A tryptophan on a strand of LolB, an outer-membrane lipoprotein from Pseudomonadota, marked this binding site, along with a hydrophobic loop and several basic side chains. The design was a 91-residue minibinder. Every structure and outcome here came from computation, and none was measured in an experiment.

Target: MKQFKSLALIATVGLSIAACSAQKSIAPEAIVAVSKPQTTTPTLSPWERRQLKMGAMQSWDMTGRAALKFNGDGWTFGLNWLQKNKQQYVLQIKNPITGTVLAQLEQSPGKAVLKAQGKVHQGADAERLLEDQMRVKMPVNGMPYWVRGVMAPQYALGKVKLDAAGRPTQITQEGWVIDYSQYQDGDFAALPGKVNISRQQDKVNVRILAKKWQVR

Starting binder, the first baseline: LKLDYSSPESLTSSLSSTLSSLSPEGKEEVKKIYDKIFAGEMMNYDSDDFDDSDDEDKLLHTFAKYLVYKKGNSPKGKKFLELVQKFLDSQ

Here is the predicted structure of the unmutated complex.
């Protein structure tokens, strides 16, 4: 139905003519004719919509397991990630079998607190605190975004490889390579089930199996 | 339910099997034994138990390998196996 104008709204009835055309539908419409502002207004890709939607999440939990390789050593542990808002989280590192909390890292604006082995450590930055106190390089500053399959906004734009739904199969940002699989469902905003974060120059590989997500 | 000390492989298999077959209450008792002995130590063991399955048996097998091959000659590892065998004998 697509001639009007002036033309308020002929049409209902079909045809003709005339072919008119339109009444319909037909005809013609599929193609574009003169249109349509869509070519002058940017349309967001599924990836761009994902980055906006998922990047705006403020409160969520992730429960899972992880393995860290660093400098030829390896650890396996359970994770509870409690994101309170964009600037605050609590990360619990647990024995993967018994569930006993072995370490707790809290990040808030300008302050990180690490509780491990009966000691409390503080610093301005969680990633630095982990490196200084536990001698492991785990990319916890980017992880709030990378574990959800979006780029971290505090860093320069990286590269992305996408699947057919516009979800990342790989992000590269700040020399980190993040590989994704086992998304919850087929939606463009689905959360990943497996995340692998590595940087070869640091000899770091973190593999995460995200068993459960809860978005608030 | 009995641990087989014939070889490291047999001990790993029998420990893994035994842990998998325990009731929830039995699993909790073994977890308490572990936590008492190891006092919150991290598992310094590289593991590929990340597959997409919620396969507890694979996780328990990895745990058994760690206890046998990484801790099996240590005093803590020996004490753990001793206390687990004692618990199994009481069932």
């Amino acid at each position: 139905m697509k001639q009007f104008k002036s033309l308020a709204l002929i049409a209902t009835v079909g045809l003709s003519i005339a072919a008119c055309s339109a009444q319909k539908s037909i005809a013609p419409e599929a193609i574009v004719a003169v249109s349509k502002p869509q070519t002058t207004t940017p349309t967001l890709s599924p990836w761009e919509r994902r980055q906006l939607k998922m990047g705006a999440m403020q409160s969520w939990d992730m429960t899972g397991r992880a393995a860290l390789k660093f400098n030829g050593d390896g650890w396996t542990f359970g994770l509870n990630w409690l994101q309170k808002n964009k600037q605050q989280y609590v990360l619990q590192i647990k024995n993967p079998i018994t569930g006993t909390v072995l370490a707790q890292l809290e990040q808030s604006p300008g302050k990180a607190v690490l509780k491990a082995q009966g000691k409390v450590h503080q610093g301005a930055d969680a990633e630095r605190l982990l490196e200084d106190q536990m001698r492991v390089k785990m990319p916890v500053n980017g992880m709030p975004y990378w574990v959800r399959g979006v780029m971290a906004p505090q860093y320069a734009l990286g590269k992305v490889k996408l699947d057919a739904a516009g979800r990342p199969t790989q992000i590269t940002q700040e020399g980190w390579v993040i590989d994704y699989s086992q998304y919850q469902d087929g939606d463009f905003a689905a959360l990943p089930g497996k995340v692998n974060i590595s940087r070869q120059q640091d000899k770091v590989n973190v593999r995460i199996l995200a068993k459960k997500w809860q978005v608030r | 339910l009995k641990l087989d000390y014939s070889s490291p492989e047999s001990l790993t298999s029998s420990l893994s099997s035994t842990l998998s077959s325990l009731s929830p209450e039995g699993k909790e008792e073994v977890k308490k034994i572990y936590d008492k002995i190891f006092a919150g130590e991290m598992m310094n063991y590289d593991s590929d138990d990340f597959d997409d399955s919620d396969d507890e048996d694979k996780l328990l097998h990895t745990f058994a390998k760690y206890l046998v091959y990484k801790k099996g000659n240590s005093p803590k590892g020996k004490k753990f196996l001793e206390l687990v065998q004692k618990f199994l004998d009481s069932q």

The first mutant put aspartate in place of both Glu41 and Met42 in a binder loop. Glu41 had grazed LolB's Asn95 and Leu102, while Met42 lay against Trp75, Phe77 and Leu102. The pair was predicted to be highly detrimental to binding. No reliable pose emerged; a charge probably suited that hydrophobic patch poorly, though either substitution could have contributed.

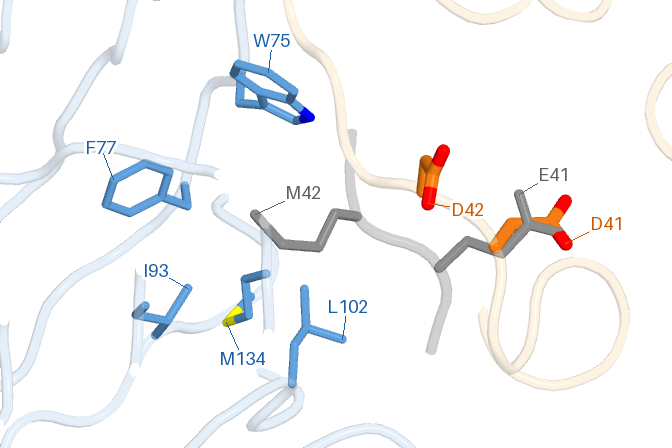
Aspartate in place of Glu41 and Met42, overlaid on the earlier pose, with old side chains gray, new ones orange, and LolB's Trp75, Phe77 and Leu102 blue. Here and below, any dashes link polar atoms that lie close in one sampled model; the text follows the consensus of the predictions, so the two can differ.

Next came isoleucine in place of Phe50, whose ring in the binder's third helix covered LolB's Arg65, Ala66, Ala67, Arg207 and Leu209. This made essentially no difference to predicted binding. Isoleucine met target Thr76 instead, and new contacts elsewhere, including a salt bridge from binder Asp51 to target Arg207, may have compensated. The baseline stood.

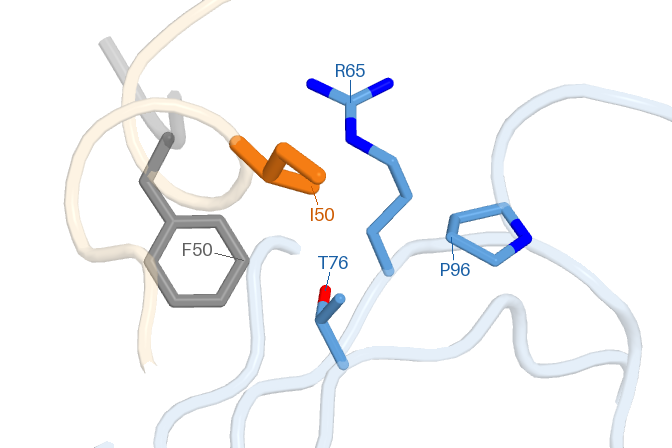
Isoleucine in place of Phe50 near LolB's Arg65, Thr76 and Pro96, with the old binder overlaid on the new pose.

Back in the loop, leucine went in place of Gly40, which skimmed LolB's Leu102, and phenylalanine in place of Met42 on the Trp75 patch. Modelled binding came out stronger, and this became the baseline. Leu40 reached target Leu102 and Gln117, while Phe42 met those residues plus Ile93, Ala103 and Met134. Added hydrophobic surface probably helped, though neither substitution was tested alone.

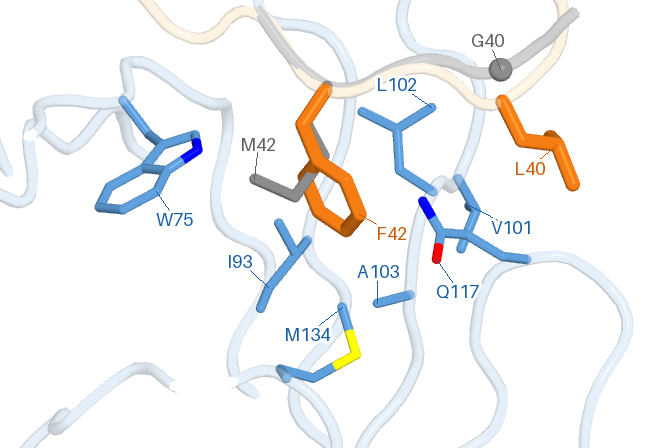
Leucine in place of Gly40 and phenylalanine in place of Met42, beside LolB's Ile93, Leu102 and Gln117.

Another mutant had leucine in place of Asp35, glutamate in place of Asp51 and glycine in place of Asp54. Asp35, in the second helix, had hydrogen-bonded to LolB's Thr98 and Thr100; the others made only glancing contact around Leu209. Predicted binding got much worse. Leu35 rested on Thr100, Glu51 found no lasting partner, and Gly54 stayed peripheral. The lost hydrogen bonds were a plausible cause.

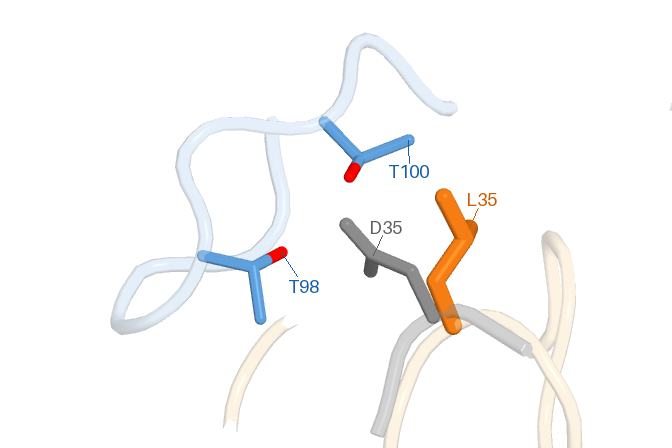
Leucine in place of Asp35, beside LolB's Thr98 and Thr100.

The binder then took asparagine in place of Leu40, which touched LolB's Leu102 and Gln117, and tryptophan in place of Asn44, which touched Trp75. The computed result was a large loss of binding. Trp44 still met Trp75, but Asn40 only brushed its surroundings, suggesting that the leucine's nonpolar packing was missed.

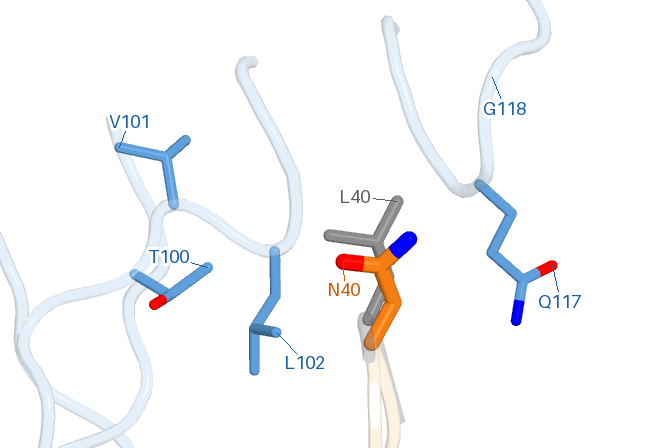
Asparagine in place of Leu40, near LolB's Val101, Leu102 and Gln117.

Leucine was tried alone in place of Asp51, a third-helix residue that scarcely reached LolB's Leu209. Predicted binding went up, and the substitution was kept. Leu51 settled against target Arg65, Ala66, Ala67 and Arg207, while binder Phe50 shifted to touch target Ile97. Despite the nearby positive charges, the alanines and arginine stems apparently offered a hydrophobic seat.

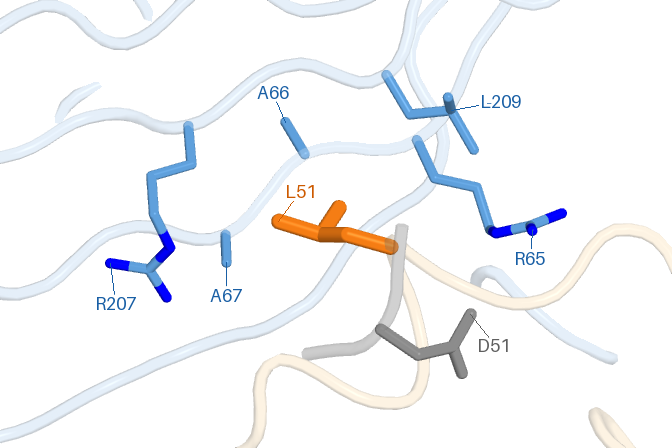
Leucine in place of Asp51, with LolB's Arg65, Ala66, Ala67 and Arg207.

Leucine in place of Glu41, a loop residue at the fringe of LolB's Leu102, was predicted to be severely detrimental to binding. Leu41 hardly touched target Trp75, and binder Met43 lost its backbone pairing with target Thr76 and its contact with Pro96. Glutamate may therefore have supported the loop's shape indirectly.

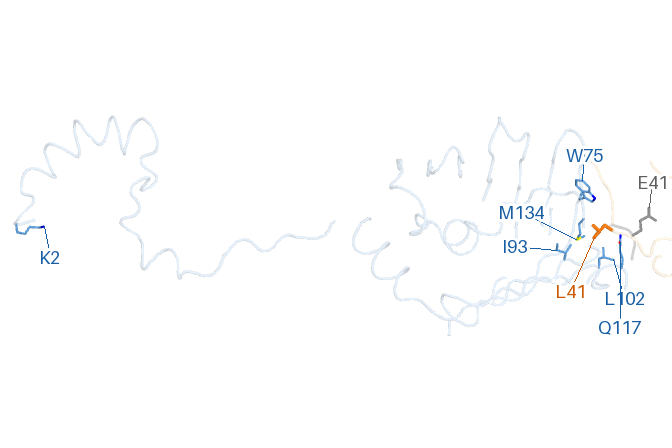
Leucine in place of Glu41, near LolB's Trp75, Ile93 and Leu102.

The next mutant combined arginine in place of Lys31, asparagine in place of Ser53 and isoleucine in place of Lys71. Lys31 had leaned on LolB's Thr98, Ser53's backbone bonded to Arg65, and Lys71, in the fourth helix, had no stable target partner. Together they impaired modelled binding. Those contacts were unchanged and offered no explanation, although binder Leu40 lost a backbone hydrogen bond to target Gln117.

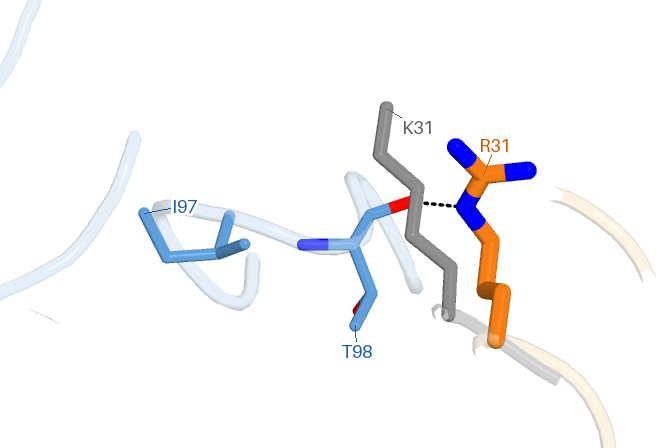
Arginine in place of Lys31, beside LolB's Ile97 and Thr98.

With glutamine in place of Asn44, which lay on LolB's Trp75, predicted binding came out about equal to the baseline. The longer amide made the same contact, apparently adding nothing, and was not retained.

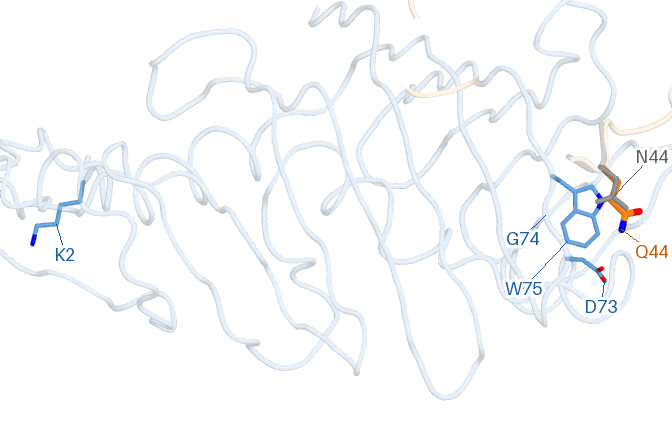
Glutamine in place of Asn44, beside LolB's Gly74 and Trp75.

Then came methionine in place of Tyr45, phenylalanine in place of Leu51 and alanine in place of Ser53. Tyr45 had made backbone hydrogen bonds with LolB's Gly74 and Thr76, Leu51 filled the seat around Ala66, and Ser53 bonded to Arg65. Computed binding got better, and all three entered the baseline. Met45 packed against target Thr76, Pro96 and Ile97, Phe51 extended to Ile208 and Leu209, and Ala53 kept the backbone bond. Broader nonpolar contact probably outweighed a lost salt bridge between binder Asp46 and target Lys69, though the credit could not be divided.

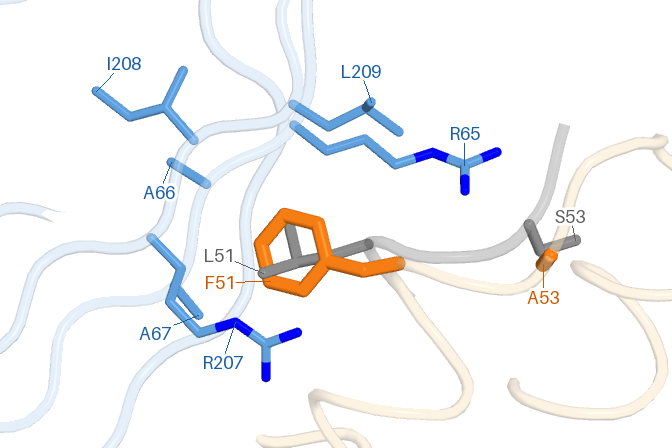
Phenylalanine in place of Leu51 and alanine in place of Ser53, with LolB's Arg65, Arg207, Ile208 and Leu209.

Asparagine in place of Phe42 was paired with isoleucine in place of Met45. The ring had contacted LolB's Trp75, Ile93 and Leu102, and the methionine Thr76, Pro96 and Ile97. The result was a steep predicted loss of binding. Asn42 hydrogen-bonded to Trp75 but gave up Ile93 and Leu102, and Ile45 missed Ile97, so thinner hydrophobic coverage was the likely cost.

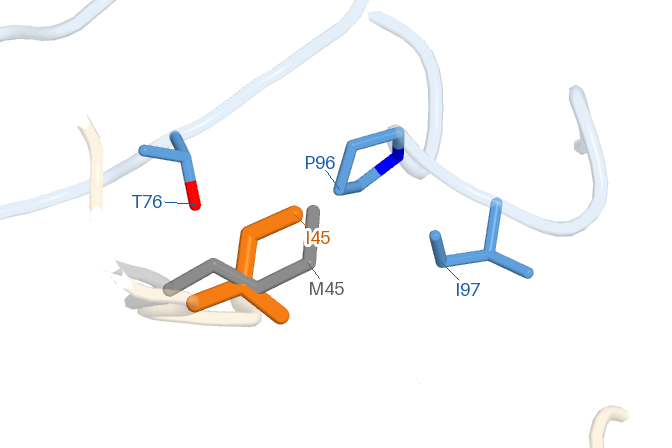
Isoleucine in place of Met45, beside LolB's Thr76, Pro96 and Ile97.

A further mutant carried tyrosine in place of Met45, glutamate in place of Asp48 and asparagine in place of Phe50. Met45 had lain on LolB's Pro96 loop, Asp48 formed a salt bridge with Arg207, and Phe50 by now touched Arg65, Thr76, Phe77 and Pro96. Predicted binding went down sharply. Tyr45 returned to backbone pairing with target Gly74, Asn50 disengaged, and Glu48 bridged to Lys69 and Arg207. Extra charge pairing seemingly could not replace the packing.

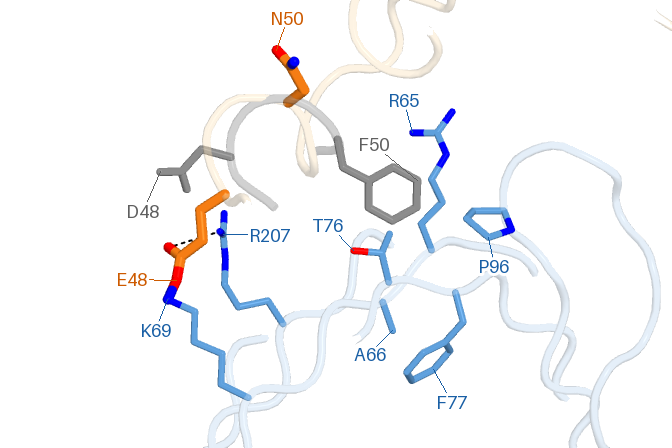
Asparagine in place of Phe50 and glutamate in place of Asp48, near LolB's Arg65, Lys69, Pro96 and Arg207.

Arginine in place of Tyr34, phenylalanine in place of Asp48 and valine in place of Phe50 altered the residues touching LolB's Thr98, Arg207 and the surface around Phe77, respectively. The combination was predicted to be very damaging to binding. It gave no trustworthy pose, so contacts could not identify the cause.

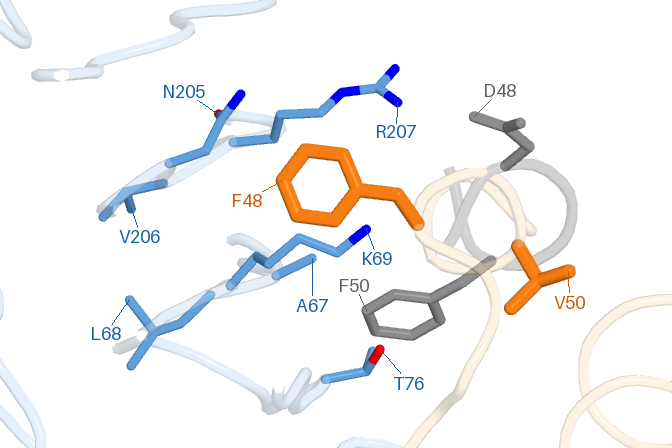
Valine in place of Phe50 and phenylalanine in place of Asp48, with LolB's Ala67, Lys69, Thr76 and Arg207.

Phenylalanine in place of Met43 came with tryptophan in place of Phe51. Met43 had bonded to LolB's Thr76 and covered Pro96 and Ile97, while Phe51 occupied the Ala66 seat. The pair greatly impaired modelled binding. Phe43 kept the backbone pairing but lost another hydrogen bond to Thr76 and the Ile97 contact. Trp51 remained well packed and bonded to target Arg207's backbone, hinting at trouble in the loop without clearing the larger ring.

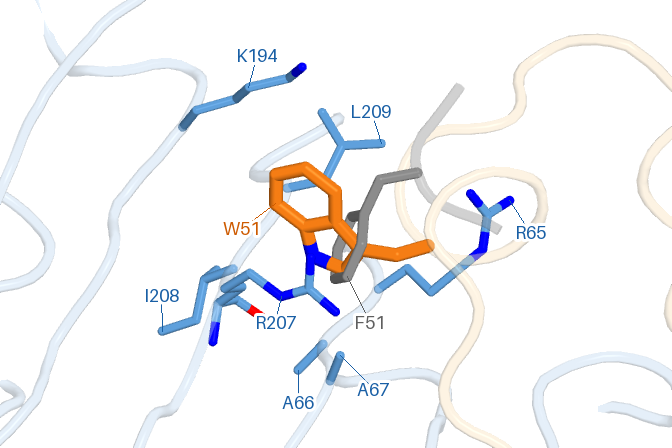
Tryptophan in place of Phe51, with LolB's Arg65, Lys194, Arg207 and Leu209.

With phenylalanine in place of Met45 came alanine in place of both Ser47 and Leu59. Met45 had covered LolB's Thr76, Pro96 and Ile97, Ser47 hydrogen-bonded to Arg207, and Leu59, in the fourth helix, touched Arg65 and Ile97. Predicted binding came out far weaker than for the baseline. Phe45 only paired backbones with target Gly74, Ala47 met Ala67, and Ala59 scarcely reached Ile97. Lost packing and the missing hydroxyl could both have mattered.

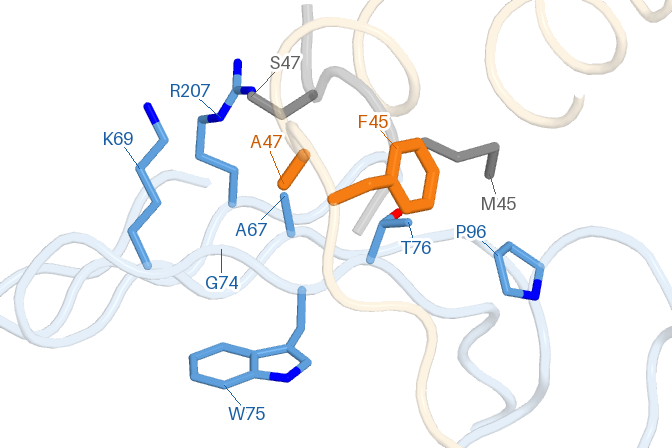
Alanine in place of Ser47 and phenylalanine in place of Met45, near LolB's Ala67, Gly74 and Arg207.

The best design carried Leu40, Phe42, Met45, Phe51 and Ala53. Its interface was modelled with confidence, and its predicted binding far exceeded that of the starting binder.

Final binder: LKLDYSSPESLTSSLSSTLSSLSPEGKEEVKKIYDKIFALEFMNMDSDDFFDADDEDKLLHTFAKYLVYKKGNSPKGKKFLELVQKFLDSQ

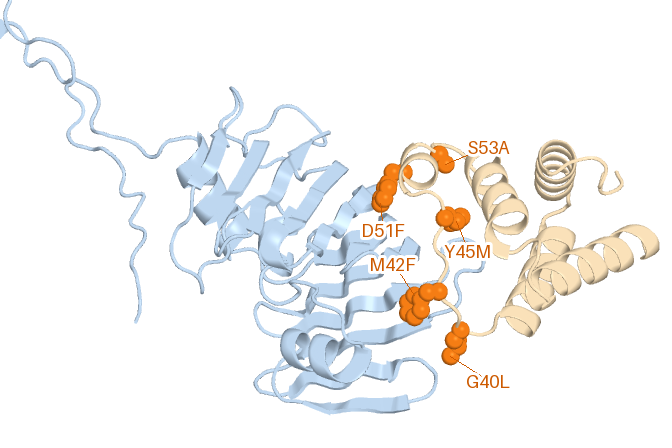
The final complex, with LolB pale blue, the binder pale orange and the substituted side chains as orange spheres.

Overall, the predictions favored hydrophobic side chains fitted to three LolB surfaces: binder Leu40 and Phe42 around target Leu102 and Trp75, flexible Met43 and Met45 over target Pro96 and Ile97, and leucine or phenylalanine at binder position 51 on the Ala66 seat. Only leucine at 51 showed its benefit in isolation. Binder Phe50 and Leu59 added packing, while polar anchors ran from Asp35 to target Thr98 and Thr100, from Ser47 and Asp48 to target Arg207, and from the loop backbone to target Thr76.

The predictions disfavored replacing binder Glu41, despite its slight contact. On the less certain evidence of combined substitutions, they also argued against polar residues at 40 or 42, rings at 43 or 45, isoleucine at 45, and trading packing for additional salt bridges.